Q: What are the two proteins, and how does the starting design sit?

A: The target is a YlxR family protein from Spiroplasma, possibly one domain of it. The binder is a nanobody, numbered straight along its chain.

Target sequence: MKNYKKIPMRKCVVSHEILPKKELIRIIKNKDGKIFVDHSNKANGKGAYIQPKIALVNEAKKTKALEKALQTKISDEIYQAIISEIENYWD

Starting nanobody: QVQLQESGGGLVQAGGSLRLSCAASGRTFSNFAMGWFRQAPGKEREFVAAIGMGGRKTNYADSVKGRFTISRDNAKNTVYLQMNSLKPEDTAVYYCAAARGPWITDDYDYWGQGTQVTVSS

This is the structural model for those sequences.
């Protein structure tokens, strides 16, 4: 069994589970205020993390979980980008 | 933290069918993409099939397209490989594998111990 302590861990903003970073979708707000899904995990800025589950994305939209985490408005386009990420690369 | 156990291997005649199962325990199975790989004696392990965590996306090696079907039952924490029209060249140890990231990846994190499939002429 591998040593799990080497793996960066993050909290999902909806479920509050602490999971390995690579199991989560990262949404970033860069210094220019641009918000996007960070496929590289290398973009600079403030990040929020969500499990790749459609139900949790829908819950995040209802509760404003991403808005609270990133301290900014989150457009419907960003929520659709997260759903597309799940459908294209996770499901 | 995820344990994978294959079953359903055995001896089968050419042209026959076999269904492999892979049971997962530990962390939530629905959080993983799953794959099947195989390794014949003296050869490198090769990709057979993969399925996304939701079961919607699948991919197959060209050598098995149209003959093999990957599926999953997230309620039972099990992934399956239905193998039809089996050929002697399908003889190998078959491994189940799980990836924590997107299903389109070469980087599988967890592996089963393998199950032998032998196809006789």

Structures and rankings alike are computed; they express predicted interface quality, and no experiment backs them.

In the starting model, the nanobody leans on the target's C-terminal end: the helix residue Y89 and the loop residues W90 and D91. Binder M53, R56 and K57, in CDR2, lie along W90 and D91, while P102 and W103, in CDR3, cover Y89 and W90. Charge matters too. Binder D107 and D109 pair with target K22, and binder R27 pairs with target E23. Binder R100 rests against both K22 and E23, close to a like charge on K22. CDR1 residues S30 and N31 hydrogen-bond to target K53.

Q: The first round makes three substitutions together: N31K, G54R and P102R. N31 bonds to target K53, G54 only grazes W90 and D91, and P102 lies against Y89 and W90. What happens?

A: The triple variant ranks higher and becomes the parent sequence. The nanobody settles differently on the target. R102 forms a salt bridge with target E85 and a side-chain hydrogen bond to the backbone of H39, while still covering Y89 and W90. R54 lies on D91 and bonds to it through its own backbone. K31 merely comes near E23, and the R27 and S30 contacts disappear. Added positive charge probably suits this acidic end of the target, but the round can't say which substitution matters most.

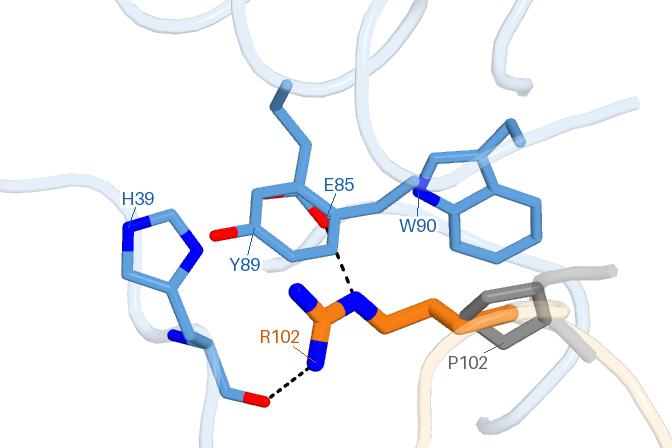
P102R in close-up, with the old side chain in gray, the new one in orange and target residues H39, E85, Y89 and W90 in blue. Throughout, dashed lines are the polar contacts of just the one model drawn; only those that persist from model to model count as bonds in the text.

Q: Next comes R56S. In the parent sequence, R56 makes a salt bridge with target D91. Does serine hold its place there?

A: It ranks higher, so S56 is carried forward. The serine replaces the salt bridge with a hydrogen bond to the same D91. The contacts alone would not forecast a gain. One possible reading is that R54, already beside D91, supplies enough positive charge for a small polar neighbor to suffice.

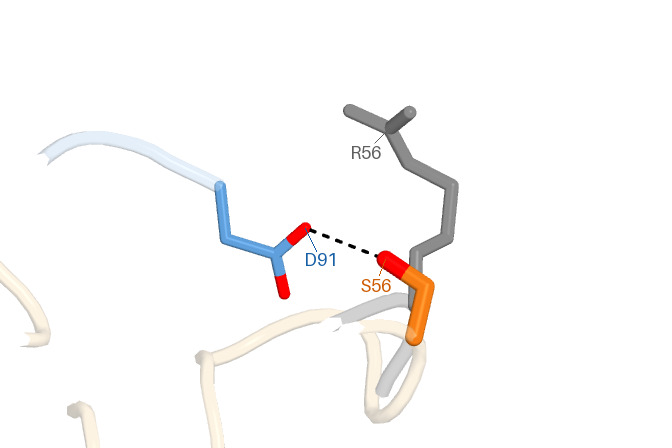
R56S in close-up, beside target residue D91.

Q: Now R100D, in CDR3. R100 lies against target P20 and E23 and forms a salt bridge with E23. What does reversing its charge do?

A: The variant ranks far lower, and the parent sequence stays as it was. D100 rests against K22, an apparently suitable partner, but the link to E23 is gone. The likely cost is swapping a positive side chain for a negative one next to an acidic target residue.

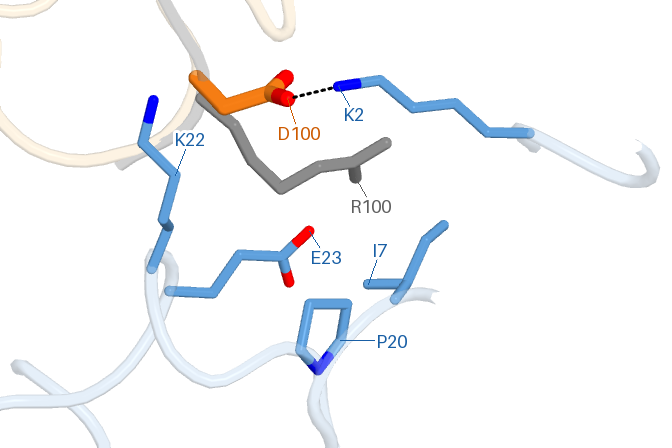
R100D in close-up, with target residues K2, I7, P20, K22 and E23.

Q: Another triple: S56R, G101Y and R102Q. S56 bonds to D91, G101 lightly meets K22, E23 and W90, and R102 holds E85 and the H39 backbone while covering H39, Y89 and W90. How does that rank?

A: Far lower; the parent sequence is kept. The model no longer settles on a trustworthy way of docking, so there are no new contacts to interpret. The set removes the charge that pairs with E85 and adds bulk at a glycine, and either could plausibly hurt. The round doesn't separate them.

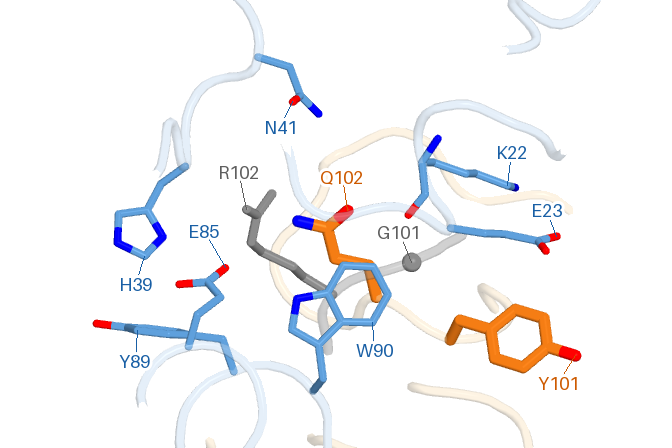
R102Q and G101Y in close-up, with target residues K22, E23, H39, N41, E85, Y89 and W90.

Q: D109E keeps the negative charge but lengthens the side chain. D109 has a salt bridge with target K22. Is glutamate equivalent?

A: Not in the predictions: it ranks lower, and D109 remains. E109 still pairs with K22, and binder K31 even gains a salt bridge with E23. Elsewhere, R102 no longer rests on H39, and D107 loses its backbone hydrogen bond to K22. The extra length may disturb the fit nearby, though the contacts give only a partial explanation.

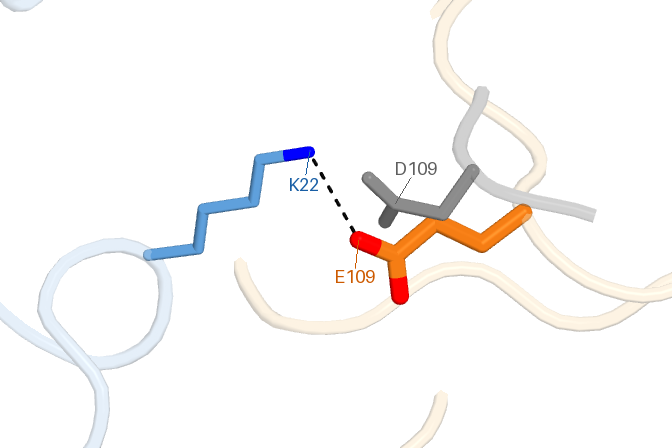
D109E in close-up, beside target residue K22.

Q: What about D107V? D107 reaches the same K22, with a salt bridge from its side chain and a hydrogen bond from its backbone.

A: This one ranks lower as well, leaving the parent sequence unchanged. V107 has only a slight contact with K22, and again K31 picks up a salt bridge with E23. Valine has no charge to offer a lysine, which probably accounts for some of the drop.

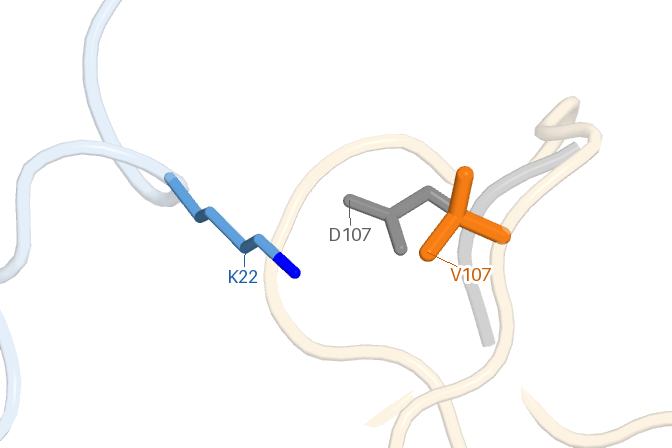
D107V in close-up, beside target residue K22.

Q: W103H changes a large aromatic residue in CDR3. W103 covers target Y89, W90 and D91, and its backbone pairs with that of Y89. What does histidine do?

A: It ranks far lower, and W103 stays. H103 keeps the backbone pairing and adds a side-chain hydrogen bond to the Y89 backbone, but its packing shrinks to Y89 alone. R54 and S56 gain hydrogen bonds to D91, while D107 loses its backbone bond to K22. Histidine is more polar than tryptophan, and that may suit the surface around Y89 less well.

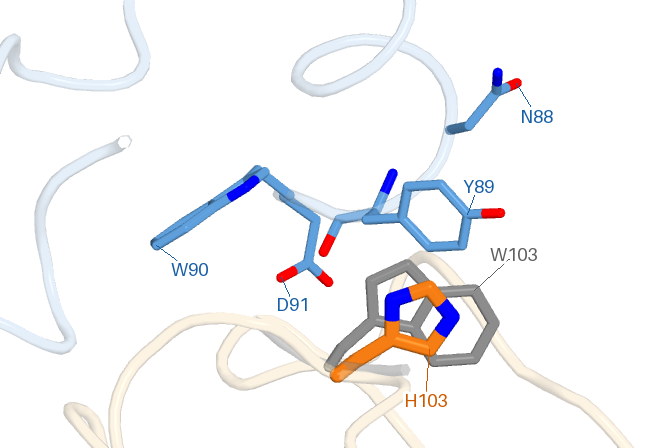
W103H in close-up, with target residues N88, Y89, W90 and D91.

Q: R102W puts an aromatic side chain where R102 bridges to E85, bonds to the H39 backbone and covers H39, Y89 and W90. Could it stack against those aromatics instead?

A: The variant ranks far lower, so R102 is retained. No reliable docked arrangement emerges, and any stacking remains speculation. Tryptophan cannot replace the positive charge facing E85, a likely part of the problem.

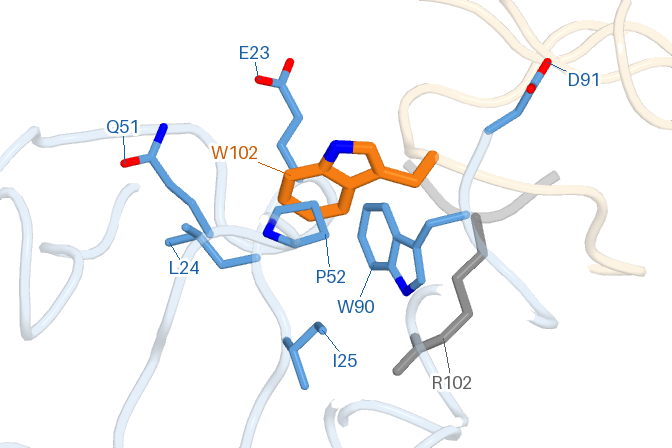
R102W laid onto the earlier design's pose, with target residues E23, L24, I25, Q51, P52, W90 and D91.

Q: The next round combines R54Q, I104F and D107K. R54 lies on D91 and bonds to it through its backbone, I104 rests on Y89, and D107 pairs with K22. Where does the combination land?

A: Lower than the parent sequence, which carries on. Q54 keeps both kinds of contact with D91, but F104 has only a light touch on Y89, and K107 sits near target K42, another positive charge. W103 leaves W90, despite new hydrogen bonds from S56, R102 and W103. Lysine in place of an acid is a plausible liability here, but the three effects cannot be separated.

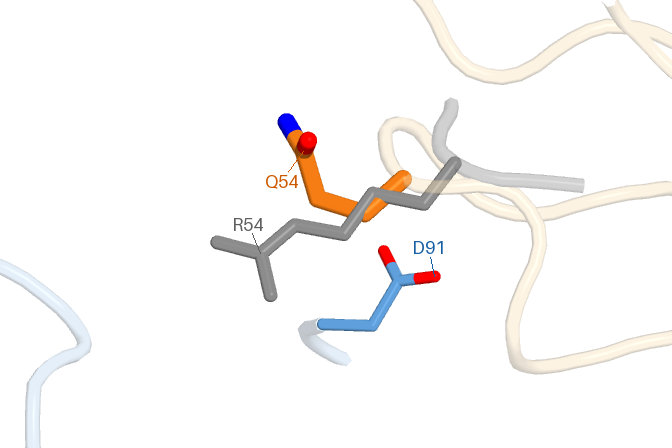
R54Q in close-up, beside target residue D91.

Q: G101I is a single substitution at the CDR3 glycine that lightly meets K22, E23 and W90. Is there room for a larger side chain?

A: Apparently not: it ranks far lower, and the glycine stays. The model finds no dependable placement for the nanobody. Since G101 already sits close to the target, a bulky side chain probably crowds the interface.

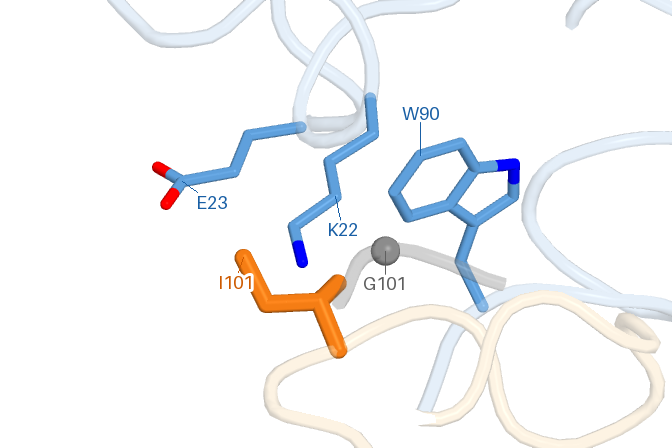
G101I in close-up, with target residues K22, E23 and W90.

Q: W103L returns to the position that covers Y89, W90 and D91. Leucine is hydrophobic but smaller and not aromatic. How does it fare?

A: It ranks far higher, and L103 enters the parent sequence. Leucine keeps the backbone pairing and the packing on Y89, but gives up W90 and D91. I104 also leaves Y89, and D107 loses both its links to K22. In return, S56 gains a backbone hydrogen bond to D91, and K57 spreads over E87 and N88. A compact hydrophobic side chain may suit Y89 better than bulky tryptophan or polar histidine, though the contact changes don't fully explain so large a rise.

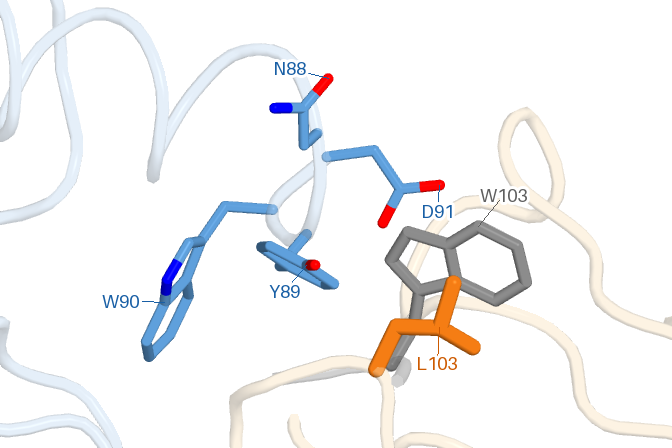
W103L in close-up, with target residues N88, Y89, W90 and D91.

Q: K57S shortens a CDR2 side chain that now lies across E87, N88, Y89, W90 and D91. K57 also bonds through its side chain to the backbones of E87 and W90, and through its own backbone to D91. What survives?

A: Some hydrogen bonding, but the variant ranks far lower and K57 is kept. S57 still bonds to the E87 backbone and to D91, while the broad packing and the W90 link vanish. K31 gains a salt bridge with E23, and S56 loses its side-chain bond to D91. Serine is short and uncharged, probably a poor substitute beside acidic E87 and D91.

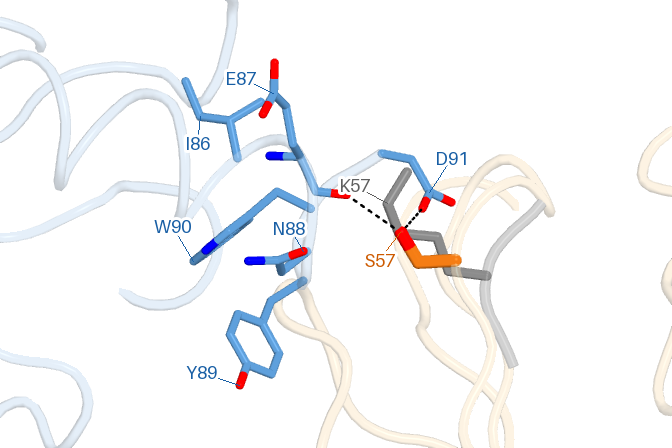
K57S in close-up, with target residues I86, E87, N88, Y89, W90 and D91.

Q: R54G, K57R and R100L come together. R54 lies on D91 and bonds to it through both backbone and side chain; K57 spans E87 to D91; R100 has its salt bridge with E23 and rests on P20, K22 and E23. What is the result?

A: A far lower rank, with the parent sequence unchanged. G54 retains only its backbone bond to D91. R57 still bonds to the backbones of E87 and W90, but covers just N88 and D91. L100 rests on I7, P20 and K22 without the E23 salt bridge. Losing two positive side chains near acidic residues likely contributes, but no single substitution can be blamed.

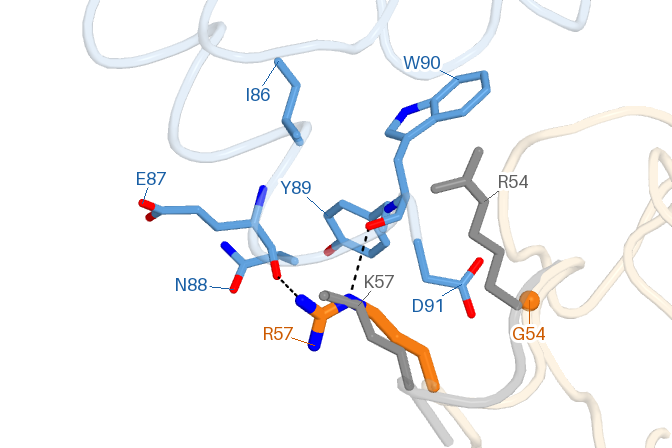
K57R and R54G in close-up, with target residues I86, E87, N88, Y89, W90 and D91.

Q: K57Q keeps a fairly long polar side chain but drops the charge. Is reach enough to preserve what K57 does across E87 to D91?

A: It ranks far lower, so the lysine remains. Q57 keeps its bond to the E87 backbone, its own backbone bond to D91, and packing on N88, Y89 and D91. It loses the W90 contacts and the packing on E87, while K31 again pairs with E23. With so much retained, the missing positive charge is a reasonable suspect.

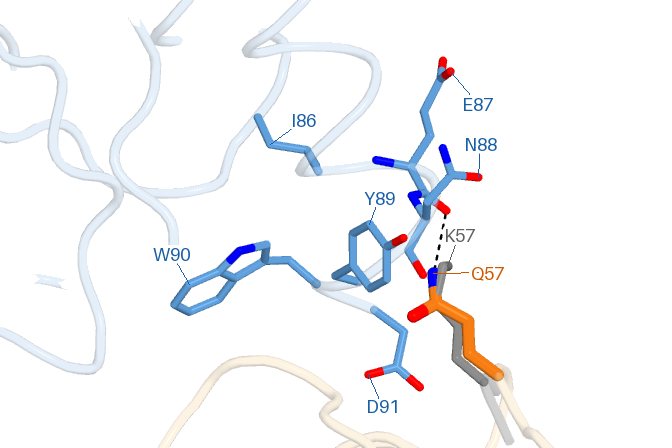
K57Q in close-up, with target residues I86, E87, N88, Y89, W90 and D91.

Q: Another combination: G55N, S56D and R100Y. G55 bonds to D91 through its backbone, S56 bonds to D91 through backbone and side chain, and R100 pairs with E23 while resting on P20 and K22. Where does it rank?

A: Far below the parent sequence, which stays. The docking is too uncertain to read new contacts. D56 would place a negative charge near acidic D91, and Y100 cannot form the salt bridge with E23; both are plausible drawbacks, but they arrive together with G55N.

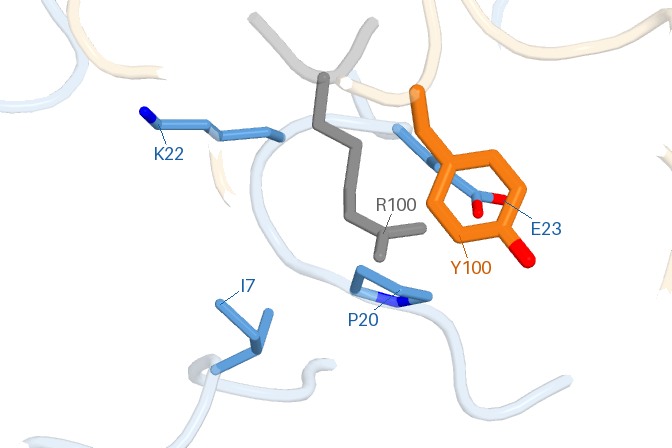
R100Y in close-up, with target residues I7, P20, K22 and E23.

Q: G55I tests that CDR2 glycine alone. Its contact is a backbone hydrogen bond to D91. Can a branched hydrophobic side chain fit?

A: The prediction disfavors it: the variant ranks far lower, and G55 is retained. Again the model fails to place the nanobody convincingly. Isoleucine's bulk probably interferes where the backbone runs close to D91.

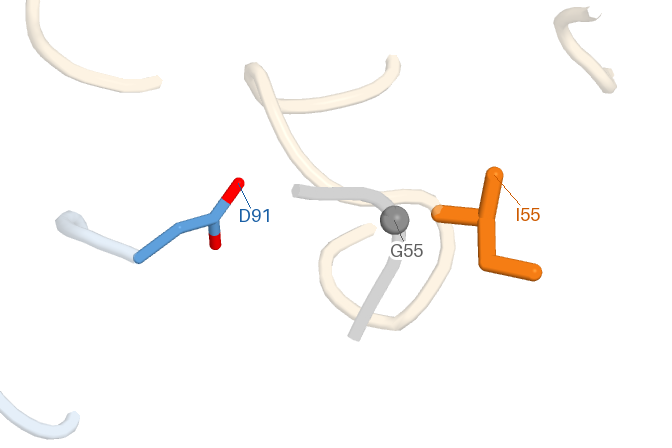
G55I in close-up, beside target residue D91.

Q: K57R, this time alone, preserves the positive charge at the position spanning E87 to D91. Is arginine as good as lysine?

A: It ranks lower, though the drop is smaller than with serine or glutamine. The parent sequence stands. R57 keeps its side-chain bond to the E87 backbone and its backbone bond to D91, but packs only on D91, while S56 now also rests there. Charge seems to help, yet arginine's larger, different shape probably fits less well.

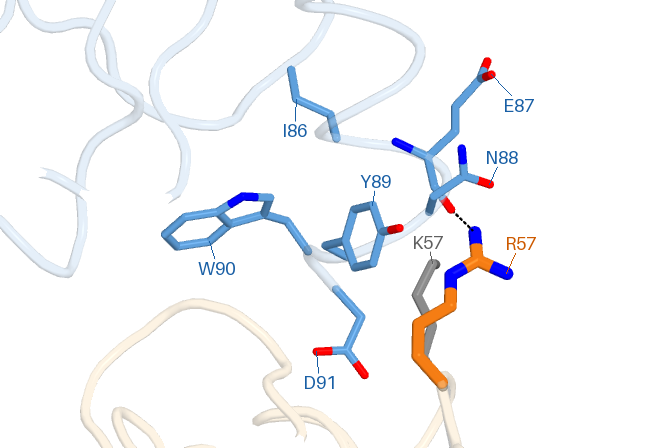
K57R in close-up, with target residues I86, E87, N88, Y89, W90 and D91.

Q: Which sequence stands at the end, and how does it compare with the start?

A: The overall best is the parent sequence from the W103L round. It carries N31K, G54R, R56S, P102R and W103L, and ranks far higher than the starting design.

Final nanobody: QVQLQESGGGLVQAGGSLRLSCAASGRTFSKFAMGWFRQAPGKEREFVAAIGMRGSKTNYADSVKGRFTISRDNAKNTVYLQMNSLKPEDTAVYYCAAARGRLITDDYDYWGQGTQVTVSS

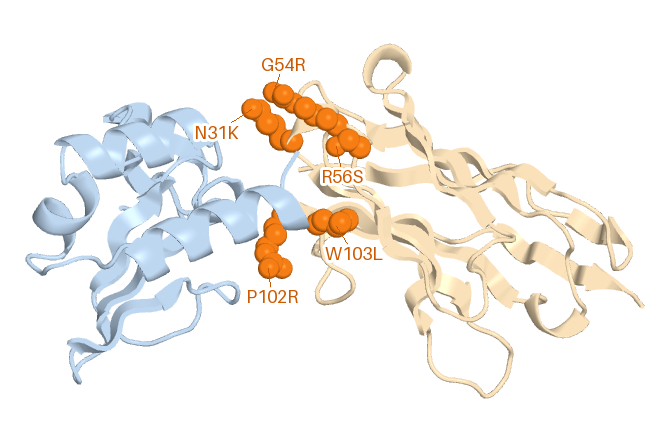
The whole final complex, with the target in pale blue, the binder in pale orange and the side chains that differ from the start as orange spheres.

Q: So what does this target want from a binder?

A: The predictions favor positive side chains facing its acidic residues. In CDR2, K57 is the clearest case: it spans E87 to D91, and serine, glutamine and arginine all rank lower, arginine least severely. In CDR3, R102 faces E85 and R100 faces E23. Tryptophan at 102 and aspartate at 100 each rank far lower alone. R54 looks useful beside D91, but it was only ever changed in combinations.

Next to it, small S56 is preferred to arginine, so more charge is not always better. At 103, the predictions favor leucine against Y89, over both tryptophan and histidine. Target K22 calls for an acid, best served by D109; even glutamate ranks lower. D107 is less certain: valine ranked lower before W103L, yet the final model no longer shows D107 contacting K22.

Keep glycine at 55 and 101, where isoleucine alone ranks far lower. Finally, don't judge a design by one added contact: K31 gains a salt bridge with E23 in several lower-ranked variants, while W103L ranks far higher despite losing contacts.